Tuning a nanobody against HI_1724

The target, UPF0231 protein HI_1724 from Haemophilus influenzae: MDFQFTHYQGNVSVKCSMEHIALANWFNTEVRSNSDKILTALSTAKSLIENQEKVLIGTEYTLFLNADEVMVRANNLAIESDEILEQDFHYYDEESLAFCGTQDFIHFLQSYVDFIA

The starting binder, a 124-residue nanobody: EVQLVESGGGLVQPGGSLRLSCAASGRTSGVKNVGWYRQAPGKGRELVAGIHLVAGITGYADSVKGRFTISRDNAKNTLYLQMNSLRPEDTAVYYCAFGLRYGPLKTEGDVDYWGQGTLVTVSS

This is the structural model for those sequences.
Amino acid sequence: MDFQFTHYQGNVSVKCSMEHIALANWFNTEVRSNSDKILTALSTAKSLIENQEKVLIGTEYTLFLNADEVMVRANNLAIESDEILEQDFHYYDEESLAFCGTQDFIHFLQSYVDFIA
Amino acid sequence: EVQLVESGGGLVQPGGSLRLSCAASGRTSGVKNVGWYRQAPGKGRELVAGIHLVAGITGYADSVKGRFTISRDNAKNTLYLQMNSLRPEDTAVYYCAFGLRYGPLKTEGDVDYWGQGTLVTVSS
Repeated sequence: MDFQFTHYQGNVSVKCSMEHIALANWFNTEVRSNSDKILTALSTAKSLIENQEKVLIGTEYTLFLNADEVMVRANNLAIESDEILEQDFHYYDEESLAFCGTQDFIHFLQSYVDFIA
Repeated sequence: EVQLVESGGGLVQPGGSLRLSCAASGRTSGVKNVGWYRQAPGKGRELVAGIHLVAGITGYADSVKGRFTISRDNAKNTLYLQMNSLRPEDTAVYYCAFGLRYGPLKTEGDVDYWGQGTLVTVSS
């Protein structure tokens, strides 16, 4: 997972590789350099044990975590009914969903903490 | 600890329809992805249709888009594949597949539980 933190207009922003755009969007819109949100996400990710799952609900994005994986989901991505007849070609777009390993997510958040230290 | 049993395969003429069913039993609470794969003779298994249960999205292979519909009956714990406008190229063994990871179904390696398969033959 490739990412780069920068200072922008008095805040920190992040750019991620294409497959992790939703993670960048979560950071840039939900966290907005709020240390409490970072510490909560980091402690949650570090505390997960086998078969444990946690959900961190934000205003625009929600994180789904277990010991192995993190999924970032845009809140405006509707859950469709069992009677969905047809959707256009992609399973999801990179702005709506991202996936990474939990250890990569911890590294991402720790790298932010190191960046502002 | 999940068992999957497919049914509904058979012989059908081109342009015909079939509905496949997959009855799931056992501990399904951790399942995050469900889908249908198929394996034509001499080929590997390919994803035909999938539902990401956590993200709430549905996807189809380009070759079946507009003809096949995946659906789920939550009350019966059953996954369906409605196949319309069938072609000889759709002849394959069809497999029900369940995945426990958040990552979507893509390849065979993403699948945690397989059914035994049901044969669909499209021939005049």

The target site combines strand residues, including F64, E69, M71, R73, L97 and F99, with loop residues such as E53, L77, I79 and F89 through Y92. The nanobody meets it with three binding loops, CDR1 to CDR3. Numbering is sequential along each chain.

All structures and binding effects here are computed, not measured. Each trial mutates the template, the best binder so far, and is compared with it.

1. What does G103R do in CDR3, where the glycine backbone hydrogen-bonds to target E69? Prediction: It ranks better and becomes the template. Arginine keeps the same backbone bond and adds no contact, so the contacts leave the gain unexplained.

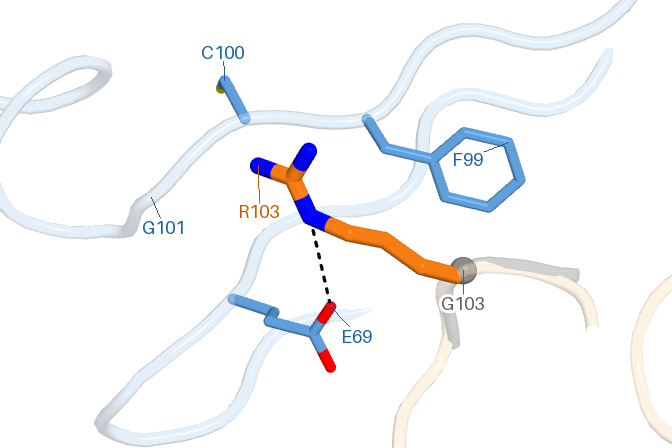
G103R, with the old residue gray, the new one orange and target E69, F99, C100 and G101 blue. Only one of the repeated predictions is pictured each time, with dashes for its possible hydrogen bonds; the text follows the consensus of the predictions, so the two can differ.

2. How do A55W, G56A, I57L and T58K fare in CDR2? A55 rests on target L97, G56 grazes target I79, I57 meets target L77, Y91 and Y92, and T58 has no lasting partner. Prediction: The set ranks far worse. No reliable bound arrangement emerges. Crowding by tryptophan is plausible, but no mutation can be singled out.

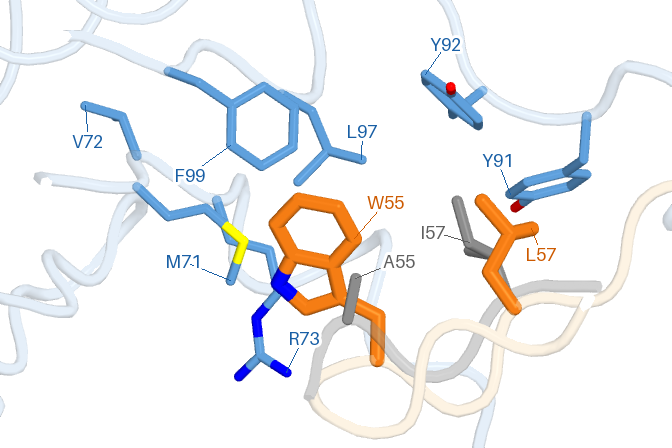
A55W and I57L, overlaid on the earlier pose, near target M71, R73, Y92 and L97.

3. What about H52I, A55G, I57A and P104K? On the target, these positions touch M71, L97, the L77/Y91/Y92 cluster and F99, respectively. Prediction: The calculation strongly disfavors them, and the binder's placement becomes uncertain. Trimming nonpolar side chains while adding a charge may remove too much hydrophobic contact.

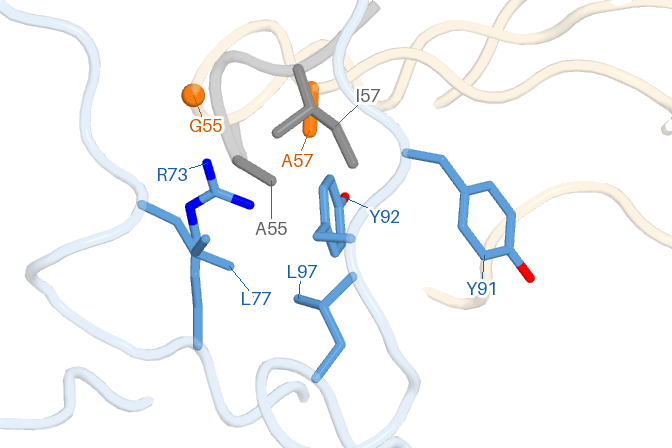
I57A and A55G beside target L77, Y91, Y92 and L97.

4. What follows from G30S, T58S, G99S and P104F? Of the old residues, only P104 consistently touches the target, at F99. Prediction: The set ranks better, and all four enter the template. F104 lies against target Y92, L97 and F99, and S30 brushes target E53, though I57 loosens from target Y92. An aromatic ring covering more hydrophobic surface is the likeliest benefit, but this trial does not isolate it.

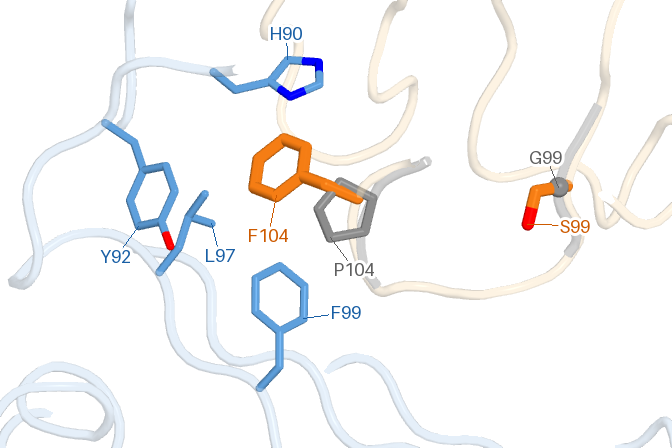
P104F and G99S, with the old binder overlaid on the new pose, near target Y92, L97 and F99.

5. How does F104R alone affect that patch of target Y92, L97 and F99? Prediction: Computed binding is much weaker. The binder shifts, and arginine keeps only target F99. A charged, flexible side chain appears to be a poor substitute for the ring on this largely nonpolar surface.

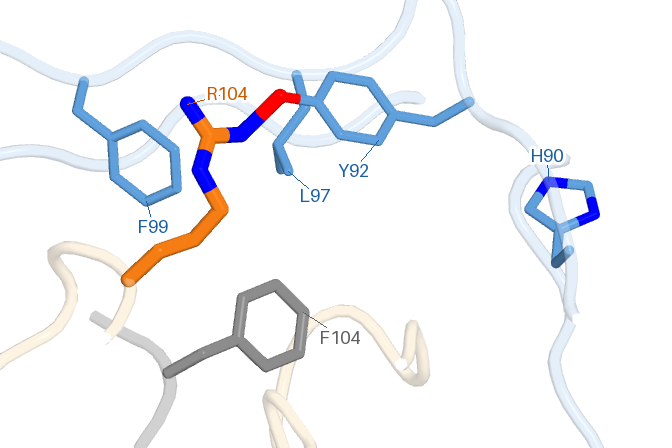
F104R beside target H90, Y92, L97 and F99.

6. What happens with V54F, G59P, Y102F and R103D? V54 sits on target F64 and M71, which Y102 also touches along with target N66, E69 and F99. G59 skims target F89 and H90, and the R103 backbone bonds to target E69. Prediction: This variant ranks far worse. The pose moves, yet both phenylalanines retain their predecessors' contacts. D103 meets target F99 without the backbone bond, and P59 loses touch. The lost bond may matter, though any of the four could contribute.

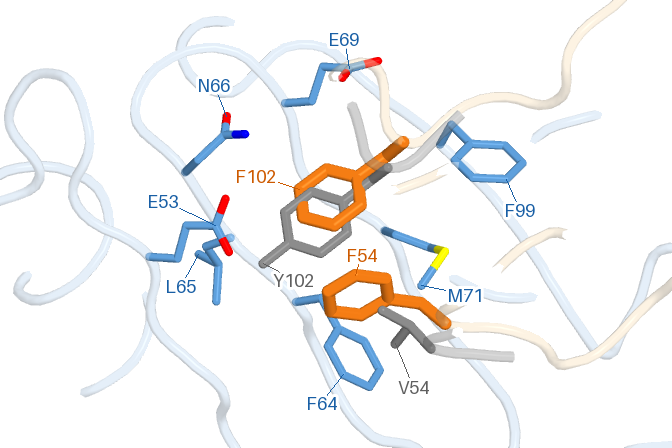
Y102F and V54F among target F64, N66, E69, M71 and F99.

7. What does Y102H do by itself, where tyrosine spans target F64, N66, E69, M71 and F99? Prediction: Modelled binding is sharply reduced, with no dependable pose. The smaller, more polar histidine probably cannot cover the same stretch of strands.

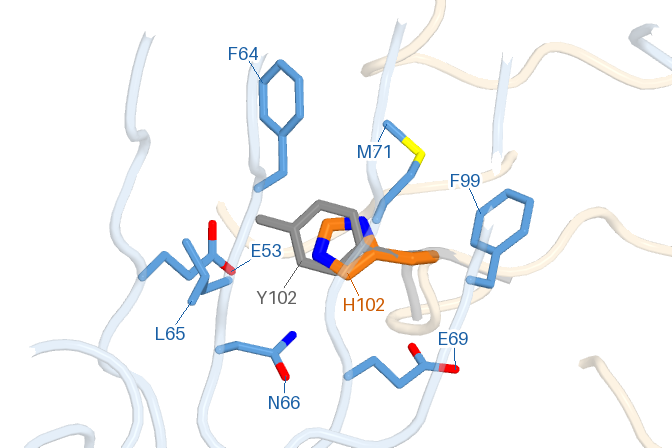
Y102H with target F64, N66, E69, M71 and F99.

8. How do S58F, R101N, R103V and F104K compare? S58 has no stable contact, R101 grazes target E69, R103 bonds to it, and F104 covers target Y92, L97 and F99. Prediction: They are heavily disfavored. In a shifted pose, F58 reaches target E80 and V103 keeps the backbone bond, but K104 only skims target Y92 and F99. Trial 5 suggests that losing the ring could account for much of the drop.

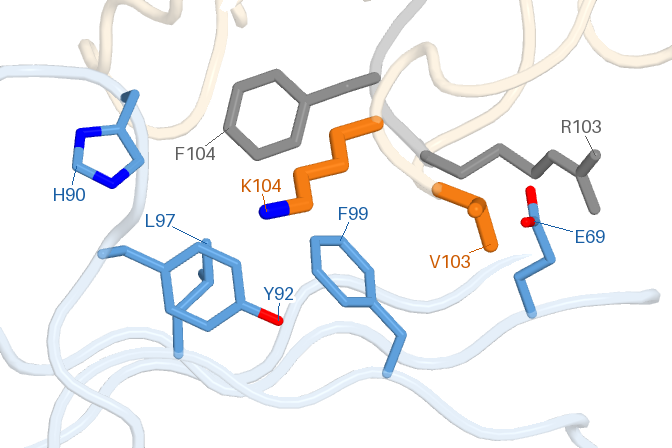
F104K and R103V near target E69, Y92, L97 and F99.

9. What is the effect of L105T, at a CDR3 leucine with no persistent target contact? Prediction: It ranks worse. Threonine makes none either, so the contacts offer no explanation. An effect on loop shape next to F104 is one possibility.

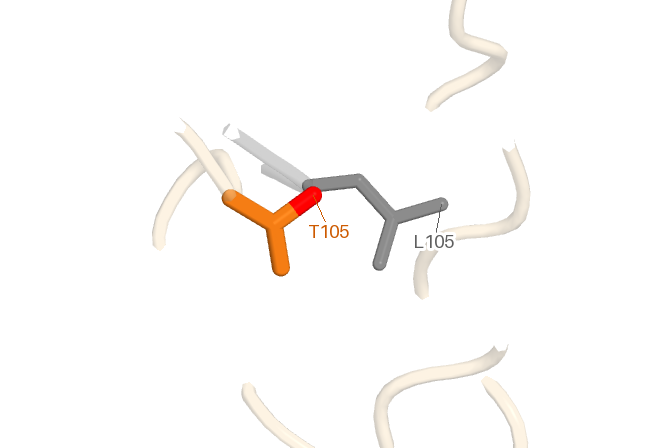
L105T, with no target residue close enough to draw.

10. Where do S30G, I57L, S58T and G59Y lead? S30 lightly touches target E53, I57 skims target L77, I79, Y91, Y92 and L97, G59 grazes target F89 and H90, and S58 is unengaged. Prediction: Computed binding is weaker. The binder repositions, with L57 on target Y92, Y59 on target F89 and G30 out of contact. The new loop contacts may come at the expense of the overall fit.

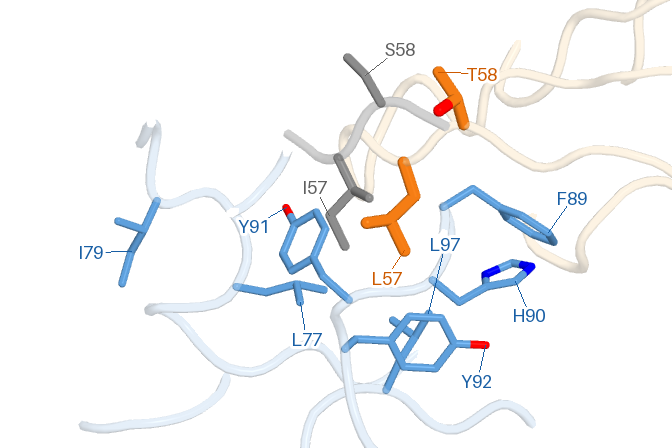
I57L and S58T near target L77, F89, H90 and Y92.

11. What do S30H, A55F, S58Q and R101N bring? A55 rests on target L97, S30 and R101 brush target E53 and E69 respectively, and S58 lacks a partner. Prediction: The combination ranks far worse. H30 hydrogen-bonds to target E53, and F55 spreads over target M71, R73, I79 and L97. However, H52 and V54 lose target M71, V54 loses its backbone bond to target R73, and binder D62 nears the like-charged target E86. The bulky F55 may be displacing its neighbours.

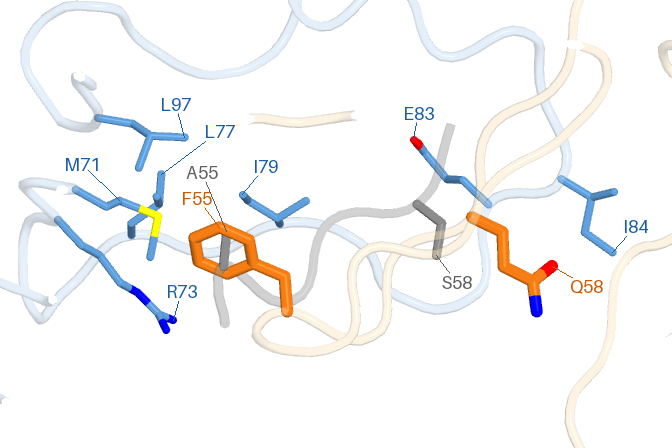
A55F and S58Q with target M71, R73, I79, E83, I84 and L97.

12. Does G56N matter, where glycine just reaches target I79? Prediction: Modelled binding is essentially unchanged, and the template keeps glycine. Asparagine finds no lasting partner, which may be why it is tolerated, and binder D62 approaches the like-charged target D88 without evident cost.

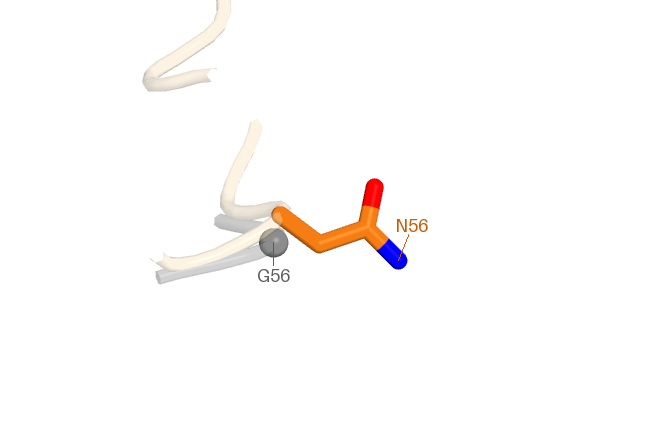
G56N, with no target residue near enough to show.

13. How does H52W fare, where histidine leans on target M71? Prediction: It is strongly disfavored. Tryptophan touches target M71, I79, F89, H90 and L97, but the binder moves. V54 loses target F64 and its bond to target R73, while A55 leaves target L97. The larger ring seems to gain its contacts by unseating the rest of CDR2.

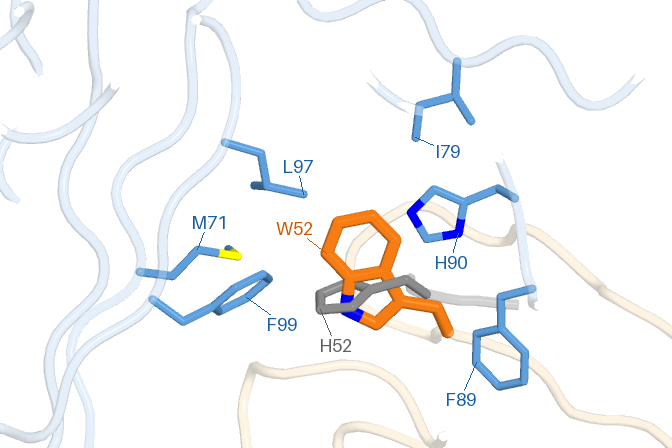
H52W among target M71, I79, F89, H90 and L97.

14. And H52Y, at the same contact with target M71? Prediction: Expected binding is much weaker. Tyrosine holds no stable contact, and again V54 loses its bond to target R73 and A55 leaves target L97. Both results suggest that this position needs a compact side chain.

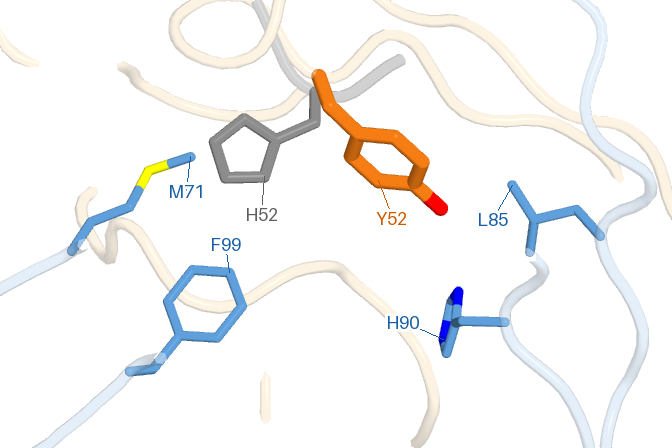
H52Y with target M71, L85, H90 and F99.

15. What does the charge reversal R103E do, where the backbone bonds to target E69? Prediction: The ranking is about the same, so arginine stays. Glutamate preserves the bond and also touches target F99. This argues against charge attraction as the reason for the gain in trial 1. Replacing a flexible glycine may instead steady the loop.

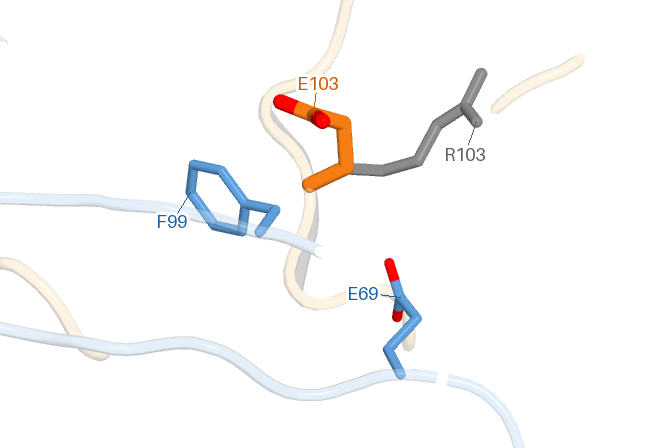
R103E beside target E69 and F99.

16. What comes of A55M, which lengthens the side chain resting on target L97? Prediction: Computed binding is greatly reduced. Methionine adds contacts with target M71 and R73, but the V54 backbone bond to target R73 disappears. As in trial 11, extra bulk here appears to interfere with that bond.

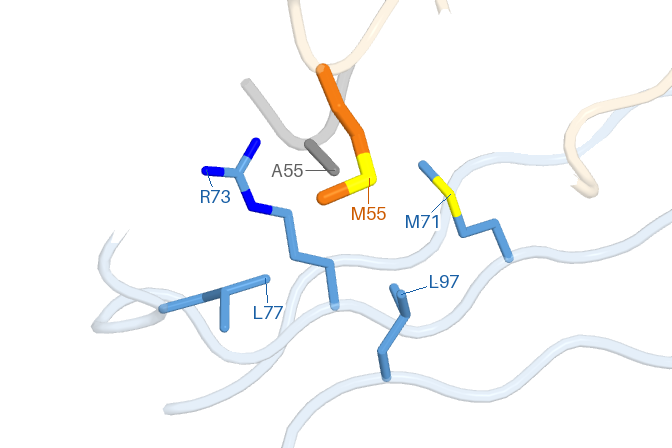
A55M near target M71, R73, L77 and L97.

17. How do G50T, I57T, G59K and F104M perform? G50 and G59 graze target F89, I57 skims target Y92 and its surroundings, and F104 covers target Y92, L97 and F99. Prediction: The set ranks worse. The pose changes, the three CDR2 positions disengage, and M104 retains only target F99. Reduced hydrophobic coverage is a plausible cause, though the mutations are not separated.

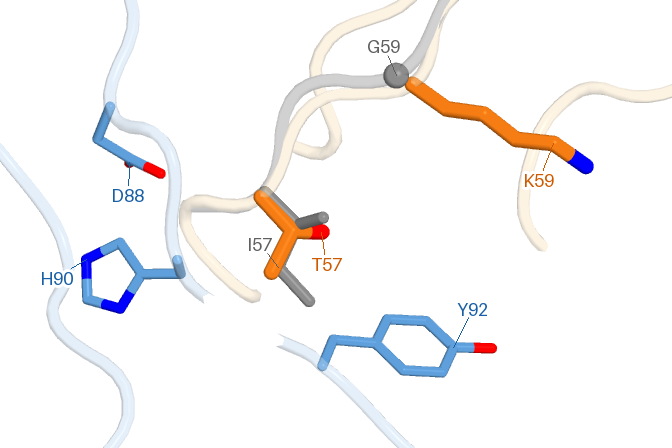
I57T and G59K, with the old binder overlaid on the new pose, near target D88, H90 and Y92.

18. What does G50D change, where glycine lightly contacts target F89? Prediction: Modelled binding stays about level, and the mutation is not kept. Aspartate hydrogen-bonds to target H90, and I57 settles against target Y92. The cost of stripping water from a carboxylate may offset these gains.

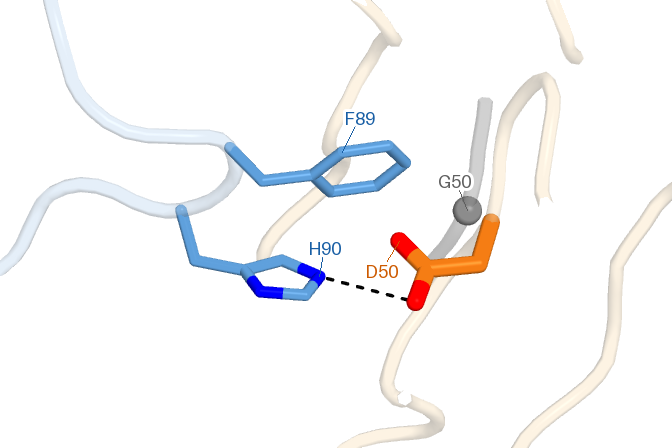
G50D beside target F89 and H90.

The best design is the template from trial 4, carrying G30S, T58S, G99S, G103R and P104F. It ranks far better than the start, and its interface is predicted with confidence.

Its sequence: EVQLVESGGGLVQPGGSLRLSCAASGRTSSVKNVGWYRQAPGKGRELVAGIHLVAGISGYADSVKGRFTISRDNAKNTLYLQMNSLRPEDTAVYYCAFSLRYRFLKTEGDVDYWGQGTLVTVSS

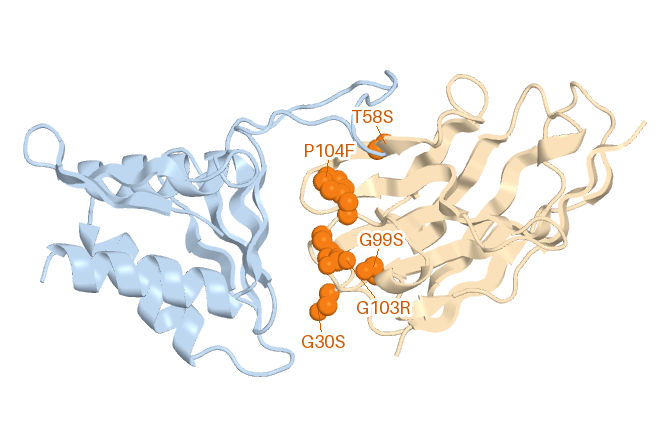
The final complex, with the target pale blue, the binder pale orange and side chains that differ from the start as orange spheres.

The predictions favor a binder that covers the target's strands with two CDR3 aromatics. Y102 spans target F64, N66, E69, M71 and F99, and F104 lies on target Y92, L97 and F99. The backbones at binder positions 102 and 103 bond to target E69, with arginine and glutamate serving about equally at 103.

In CDR2, the calculation favors compact residues: H52 on target M71, A55 on target L97, and V54 on target F64 and M71 with its backbone bonded to target R73. Binder K32 forms a salt bridge with target E53 and framework L47 rests on target F89, though neither is varied here.

The predictions argue against enlarging binder positions 52 or 55, and against histidine at 102, positive charge at 104 or threonine at 105. Extra contacts are not favored when they cost CDR2 its existing fit.